A nanobody on a polar strand surface of a DUF7693 domain

Some protein surfaces offer a binder one deep greasy pocket. This one does not. The target is a DUF7693 domain-containing protein from Pseudomonas, and the site is mostly exposed β-strand, edged by loops and a short stretch of helix. Small nonpolar side chains lie among acids, an arginine and polar groups. A binder has to cover the nonpolar patches, pair the charges and satisfy the hydrogen-bonding groups of the strands, all at once. The binder here is a nanobody, a single antibody domain that makes contact mainly through three loops, CDR1, CDR2 and CDR3.

Target sequence: MTPTGETLFLQTNPPTQPRPALSAREVCQILRDAALQTRHLQCLDTRSPVQVDIEGWRLTLDFDGKHLRHCQSCVCPAGREGLFEDWQRYGTDPVSLLSTWELAQIERLLSEGCRST

Starting nanobody: QVQLVESGGGLVQPGGSLRLSCVASGFTLSNVFSNWFRQAPGKEREFVAGVFDIGGPTYYADSVKGRFTVSRDDAKNTVYLQMNSLKPEDTGVYYCKRVDMYLGKALWGQGTQVTVSS

This is the structural model for those sequences.
Amino acid sequence: MTPTGETLFLQTNPPTQPRPALSAREVCQILRDAALQTRHLQCLDTRSPVQVDIEGWRLTLDFDGKHLRHCQSCVCPAGREGLFEDWQRYGTDPVSLLSTWELAQIERLLSEGCRST
Amino acid sequence: QVQLVESGGGLVQPGGSLRLSCVASGFTLSNVFSNWFRQAPGKEREFVAGVFDIGGPTYYADSVKGRFTVSRDDAKNTVYLQMNSLKPEDTGVYYCKRVDMYLGKALWGQGTQVTVSS
């Protein structure tokens, strides 16, 4: 037995293994739906990082006004969350999983919808 | 030094009520998703309820909807969980979790025990 199995899971409360977090792929699909406009993206907060709502999914996005770099966090309608610190463990985030076209569409939507006015 | 402290747990009979509090100290709460989890012995931790800060939506697990209410008092830097119509399956350690939505990082409290038993 390696110490990585049972010893690493012998953490006291608070637990380190919460209920299933949102995977990067789950959140990427929500962004993909917004890029295809099959779900509506509404900007809630225009300062960087921006906050958006995609039909009940709340996302915080690292968008500098032109380029979308990362998804910092997401909460789904059921209250499950996905966090940058967790996705980063696996070297991924939802934005990195988008195609070039999908990313361009999201950047356009953010540029048009999250302008501070 | 940022800390989360839960309180208000205890032993209660089925059908009873408890109110849990989670007080944050050492930071300003902005763009924070505050939520409650619970864990029974030998089981995985499960989501119970969550609330965004200012005017944001609330969220509930199906098993507690209609019985539990999450709320906050921003002036006191406190999040509450009002638990009514308690059942034995609500027994467990209840944890407060606060998520900085901008940094994508979470902080946990140490938990408060809730025991519902006849």
């Amino acid at each position: 037995m390696t110490p990585t199995g049972e010893t690493l899971f012998l953490q006291t409360n608070p637990p380190t293994q919460p209920r299933p977090a949102l995977s990067a792929r789950e959140v990427c699909q929500i962004l993909r739906d917004a890029a295809l406009q099959t779900r509506h993206l509404q900007c809630l907060d225009t300062r960087s990082p921006v906050q958006v709502d995609i039909e009940g999914w709340r996302l915080t996005l690292d968008f500098d006004g032109k380029h979308l770099r990362h998804c910092q966090s997401c909460v789904c309608p059921a209250g499950r969350e996905g966090l940058f610190e967790d996705w980063q463990r696996y070297g991924t985030d939802p934005v990195s999983l988008l195609s070039t076209w999908e990313l361009a569409q999201i950047e356009r939507l953010l540029s048009e919808g999250c302008r501070s006015t | 030094q940022v800390q989360l402290v839960e309180s208000g747990g205890g032993l209660v009979q089925p059908g009873g009520s408890l109110r849990l509090s989670c007080v944050a100290s050492g930071f300003t709460l902005s763009n924070v998703f505050s939520n409650w989890f619970r864990q029974a012995p030998g089981k995985e931790r499960e989501f119970v309820a969550g609330v965004f800060d200012i005017g944001g939506p609330t969220y509930y697990a199906d098993s507690v909807k209609g019985r539990f209410t999450v709320s906050r008092d921003d002036a006191k830097n406190t999040v509450y969980l009002q638990m009514n119509s308690l059942k034995p399956e609500d027994t467990g350690v209840y944890y407060c979790k606060r998520v900085d939505m901008y940094l994508g990082k979470a902080l946990w409290g140490q938990g408060t025990q809730v025991t519902v038993s006849s």

Binder residues are numbered sequentially along the chain, not by an antibody scheme. The structures are computed models, and a calculation, not an experiment, decides whether each swap is said to strengthen, weaken or leave binding unchanged.

In the starting model, CDR3 does much of the work. K97 pairs with target E81, V99 covers target L83, and M101 lies over target S73 and V75. Y102 spreads across target P49, Q51 and T60, while G104 and A106 make backbone hydrogen bonds to target E85. From CDR1, F33 covers target V75. From CDR2, F52 reaches target R58 and V75, and Y59 covers target V75, P77 and G79. This design is the first baseline.

Trial 1 makes two swaps, N to K at position 35 in CDR1 and V to N at position 99 in CDR3. Computed binding goes down sharply, and the baseline stands. The model no longer finds a dependable placement for the nanobody. In the baseline N35 only grazes target E81, while V99 rests on target L83. A polar asparagine is probably poorer company for that leucine, though the pair of swaps is not separated.

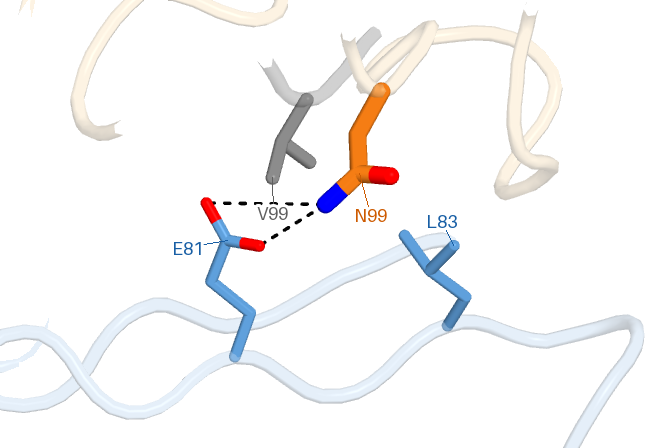
V99N in CDR3, with target E81 and L83; the old side chain is gray, the new one orange and the target's residues blue. The close-ups each come from a single predicted structure, whose polar contacts are dashed; some don't hold up in repeat predictions, and the text doesn't count them.

Trial 2 changes F to Y at position 52 in CDR2 and G to H at position 104 in CDR3. It comes out far behind in the prediction, so the baseline is kept. F52 had covered target R58 and V75, and G104 had joined target E85 backbone to backbone; neither contact can be relied on in the new model. Histidine is much larger than glycine and may not fit so close to the target, but either swap could be at fault.

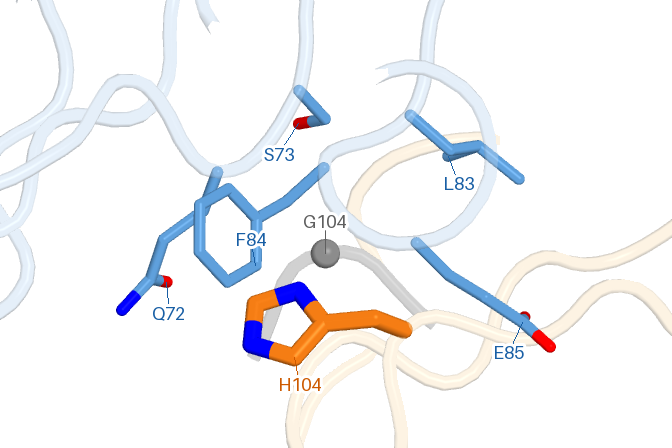
G104H in CDR3, with target Q72, S73, L83, F84 and E85.

Trial 3 combines G to N at position 56 in CDR2 with three CDR3 swaps: V to L at 99, Y to F at 102 and G to P at 104. Computed binding falls a long way, and the baseline does not move. Y102 had a hydrogen bond to target D45, which phenylalanine, lacking the hydroxyl, cannot replace with its side chain. That loss may contribute, but four simultaneous swaps leave the cause open.

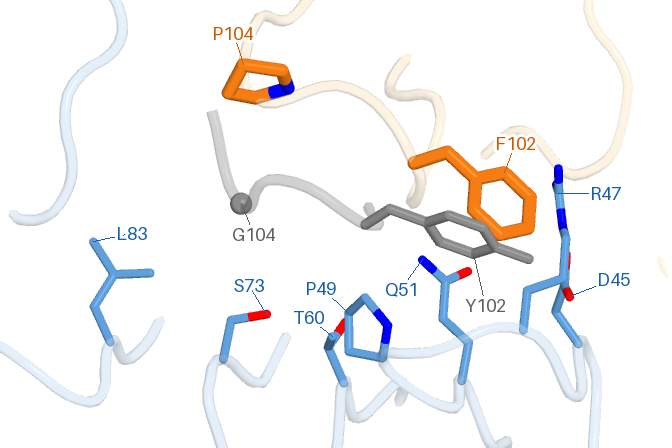
Y102F and G104P in CDR3, with target D45, R47, P49, Q51, T60, S73 and L83.

Trial 4 pairs N to Y at position 35 in CDR1 with P to R at position 57 in CDR2. The prediction puts it far behind, and the baseline remains. P57 had rested against target R58, and an arginine there brings one positive charge up to another, a likely source of repulsion. N35 had made only slight contact with target E81, so its share in the failure is unclear.

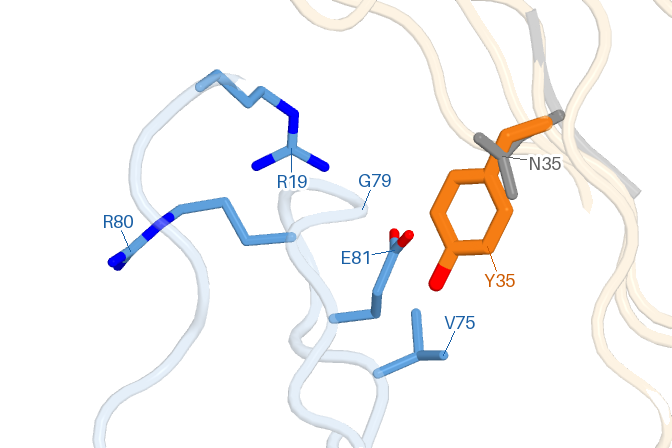
N35Y in CDR1, laid onto the earlier design's pose, with target R19, V75, G79, R80 and E81.

Trial 5 makes two CDR3 swaps, K to R at position 97 and Y to N at position 102. Computed binding goes up, and this design becomes the baseline. R97 keeps the salt bridge to target E81. N102 gives up the tyrosine's contacts with target D45, Q51 and T60, but still touches P49 and keeps its backbone hydrogen bond to Q72. Meanwhile binder N31 gains a hydrogen bond to target T60 and contact with Q51. The smaller asparagine may make room for this, though the two swaps are not told apart.

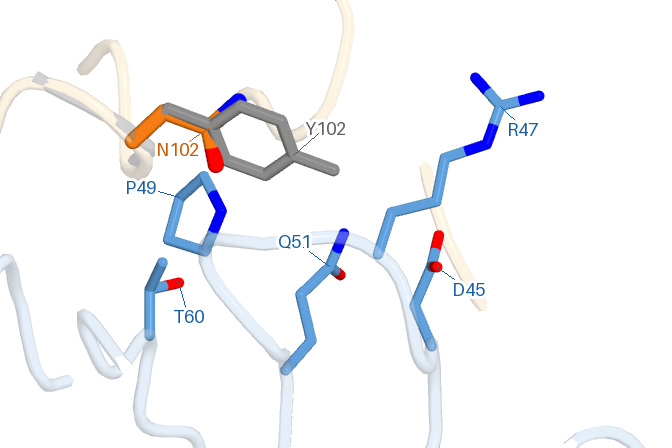
Y102N in CDR3, with target D45, R47, P49, Q51 and T60.

Trial 6 is a single swap in CDR1, F to Y at position 33. It comes out ahead in the prediction and is carried forward. The aromatic ring still covers target V75 and E81, and the side chain now also hydrogen-bonds to the backbone of target G79. Because nothing else changes, the gain belongs to this swap, and the added hydroxyl is its likely source.

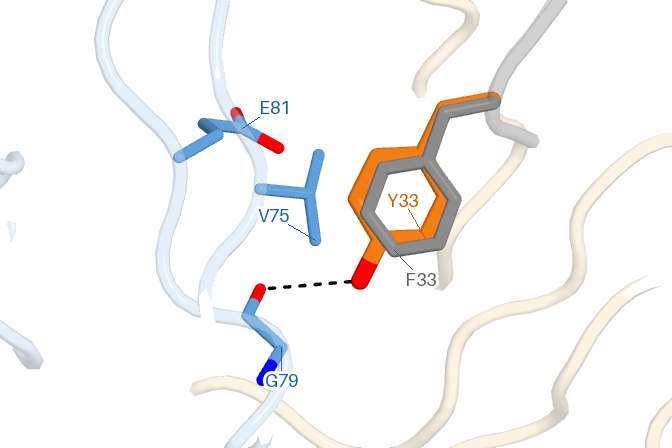
F33Y in CDR1, with target V75, G79 and E81.

Trial 7 makes two swaps in CDR2, F to L at position 52 and G to D at position 55. Computed binding goes up again, and the pair joins the baseline. The nanobody shifts a little on the target. L52 stays against target R58 but loses V75, and D55 has no lasting contact, so the contacts alone do not explain the gain. A negative charge on a loop near R58 could help at a distance, but that is only an inference.

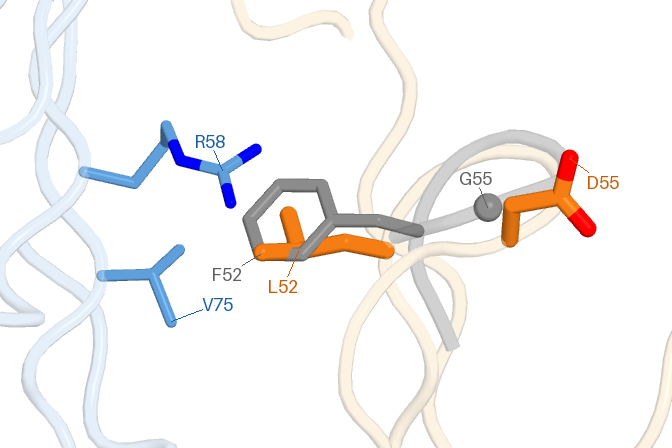
F52L and G55D in CDR2, with target R58 and V75.

Trial 8 changes Y to L at position 59 in CDR2, along with N to D at 102, G to L at 104 and K to R at 105 in CDR3. Computed binding drops steeply, and the baseline holds. Y59 had covered target V75, P77, A78 and G79; leucine is nonpolar too, but lacks the broad aromatic ring. This may matter, though the other three swaps also fall on residues that touch the target, and no placement of the variant is dependable.

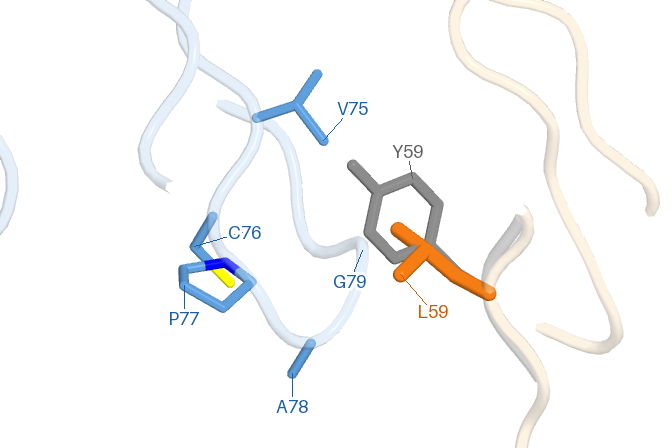
Y59L in CDR2, laid onto the earlier design's pose, with target V75, C76, P77, A78 and G79.

Trial 9 alters two neighbors near the end of CDR3, K to H at position 105 and A to W at position 106. It lands far behind in the prediction, leaving the baseline as it was. K105 had lain against target E85, and A106 had given the same residue a backbone hydrogen bond. Tryptophan is far bulkier than alanine and may force this tight stretch away, but the swaps were made together.

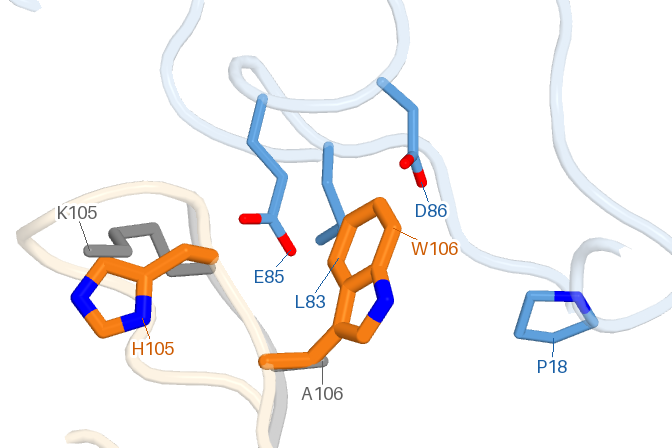
K105H and A106W in CDR3, laid onto the earlier design's pose, with target P18, L83, E85 and D86.

Trial 10 swaps Y to W at position 33, L to M at 52, Y to P at 59 and A to M at 106. Computed binding goes down, and the baseline is unchanged. W33 now hydrogen-bonds to target E81 instead of the G79 backbone, and P59 loses target V75 and P77. The backbone hydrogen bonds from G104 and A106 to target E85 disappear, as does N35's bond to E81. The larger methionine at 106 may disturb the E85 contacts, but no swap is isolated.

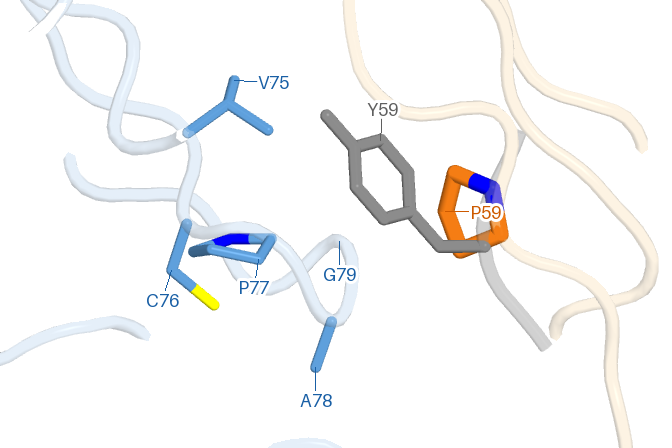
Y59P in CDR2, with target V75, C76, P77, A78 and G79.

Trial 11 tries Y to W at position 33 in CDR1 with L to A at position 103 in CDR3. It comes out behind in the prediction, and the baseline stays. W33 again bonds to target E81 and gives up G79, while N35 loses its own bond to E81 and Y59 leaves V75 and P77. The larger tryptophan may crowd this corner. A103 touches target Q72 and F84 as lightly as leucine did, so its contacts offer no explanation.

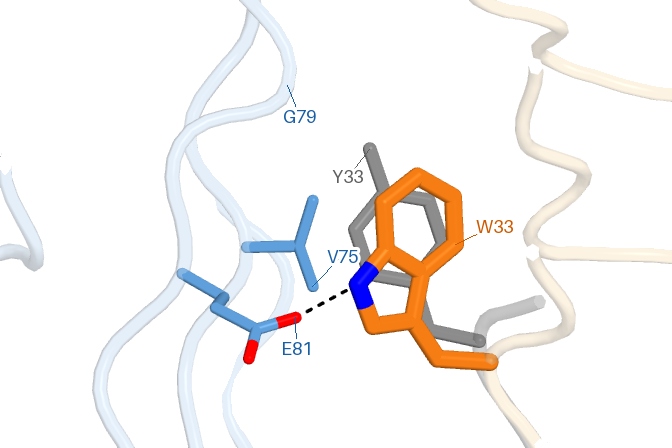
Y33W in CDR1, with target V75, G79 and E81.

Trial 12 brings four swaps: V to T at position 32 in CDR1, D to S at 53 and G to N at 56 in CDR2, and L to R at 103 in CDR3. Computed binding goes up, and all four enter the baseline. The contacts do not say why. Positions 32, 53 and 56 have no lasting contact before or after, and R103 only brushes target Q72 and F84, just as L103 did.

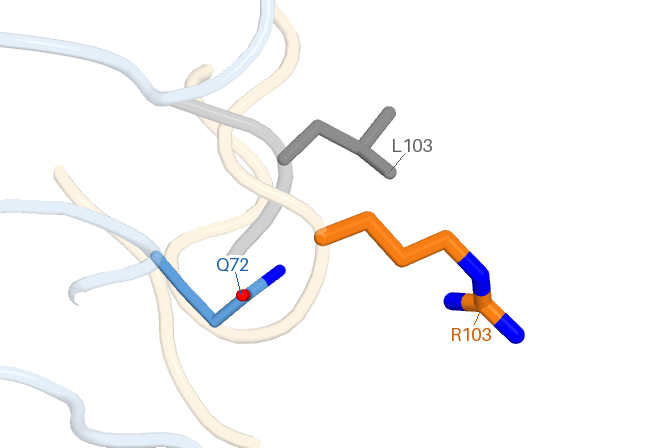
L103R in CDR3, with target Q72.

Trial 13 makes two CDR3 swaps, M to S at position 101 and R to F at position 103. The prediction places it far behind, and the baseline is retained. M101 had covered target S73 and V75 and given S73 a backbone hydrogen bond; S101 touches only T60. Serine is small and polar, so it probably covers the nonpolar V75 poorly. F103 keeps the same faint contacts as R103, but its part in the loss is untested.

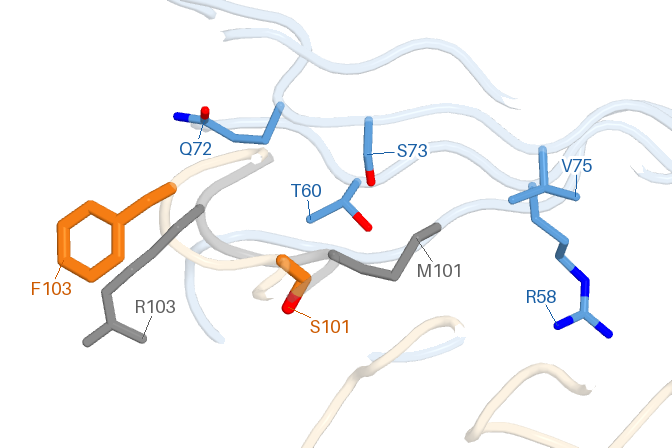
M101S and R103F in CDR3, with target R58, T60, Q72, S73 and V75.

Trial 14 is one swap in CDR3, R to G at position 97. Computed binding collapses, and the baseline keeps its arginine. The salt bridge to target E81 cannot form without a charged side chain, and the model loses any dependable placement. As the only change, this swap accounts for the whole loss, most likely through the missing charge.

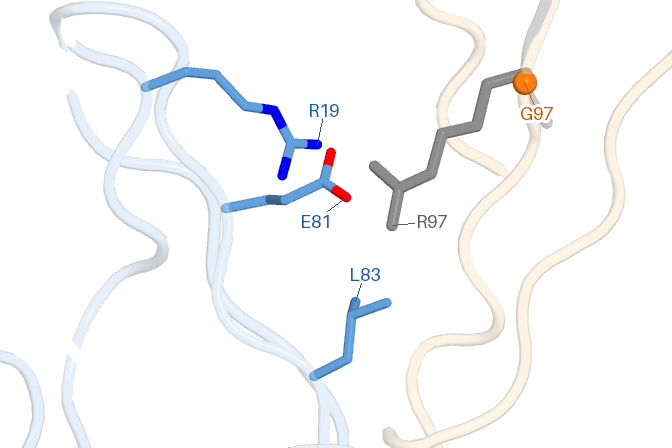
R97G in CDR3, laid onto the earlier design's pose, with target R19, E81 and L83.

Trial 15 joins Y to T at position 33 in CDR1 to G to P at position 104 in CDR3. It falls far behind in the prediction, so the baseline carries on. Threonine keeps a hydroxyl but has no aromatic ring to cover target V75, G79 and E81, which may be costly. The swap at G104, which bonds to the backbone of target E85, could be equally to blame.

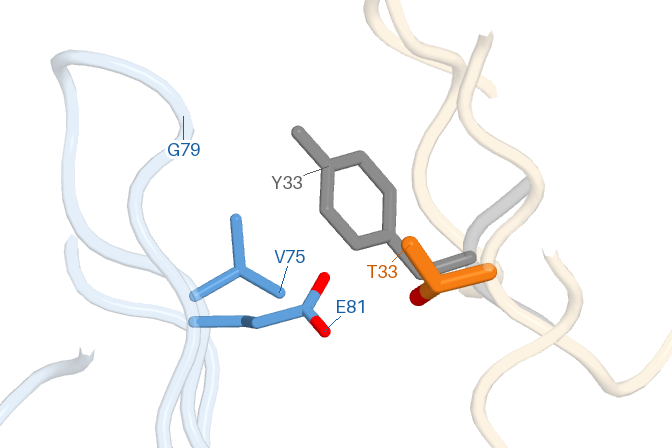
Y33T in CDR1, laid onto the earlier design's pose, with target V75, G79 and E81.

Trial 16 is a single swap in CDR1, N to H at position 31. Computed binding is essentially level, and the baseline is left in place. H31 still covers target Q51 but loses the hydrogen bond to T60. The pose shifts, and binder R45 picks up contact with target P18, which may offset the loss.

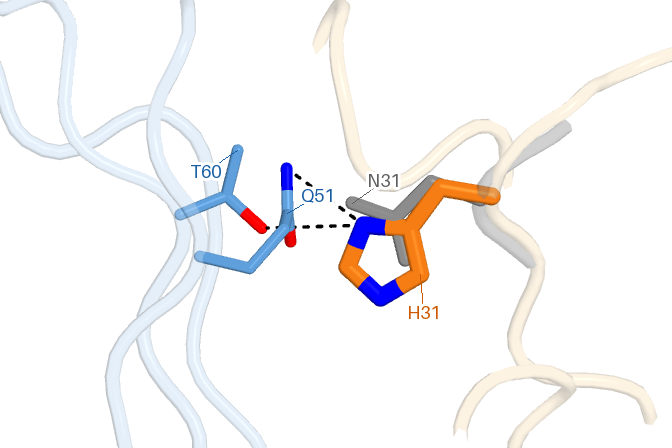
N31H in CDR1, with the old binder laid onto the new pose and target Q51 and T60 shown.

The best design overall is the one from trial 12, predicted to bind far better than the start.

Final nanobody: QVQLVESGGGLVQPGGSLRLSCVASGFTLSNTYSNWFRQAPGKEREFVAGVLSIDNPTYYADSVKGRFTVSRDDAKNTVYLQMNSLKPEDTGVYYCRRVDMNRGKALWGQGTQVTVSS

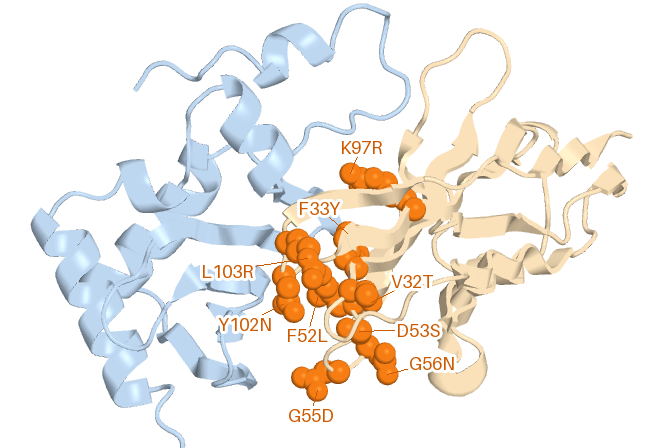
The whole final complex, target pale blue and binder pale orange, with the side chains that differ from the start as orange spheres.

What this target wants, as far as the predictions show, is a binder that matches each patch in kind. Target E81 favors a positive side chain at binder position 97: arginine serves well, and glycine there is ruinous. Target V75 and G79 favor tyrosine at position 33, whose ring gives cover and whose side chain reaches the G79 backbone. Tryptophan and threonine there appear only in losing combinations.

Beside these, N35 bonds to E81 in the final model, and larger lysine or tyrosine fared badly in company. Y59 covers V75, P77 and G79, and leucine or proline in its place belonged to designs that lost. M101 covers V75 and S73, where serine looks like a poor substitute. V99 sits on L83, and both asparagine and leucine failed there alongside other swaps.

Target E85 is held largely by backbone, so the predictions favor small residues, G104 and A106; every bulkier replacement tried came in a losing set. Near target R58, L52 and D55 arrived together in a gain, and the final model shows D55 in a salt bridge with R58. An added positive charge at position 57 looks unwise. At position 102, asparagine is compatible with the best designs, so a large aromatic is not required. Position 31 tolerates asparagine or histidine.

The swaps at 32, 53, 56 and 103 helped as a group, for reasons the contacts leave open. The safest reading is to keep the charge pair at E81, the aromatic cover over V75 and the slim backbone contact at E85, and to vary the edges around them.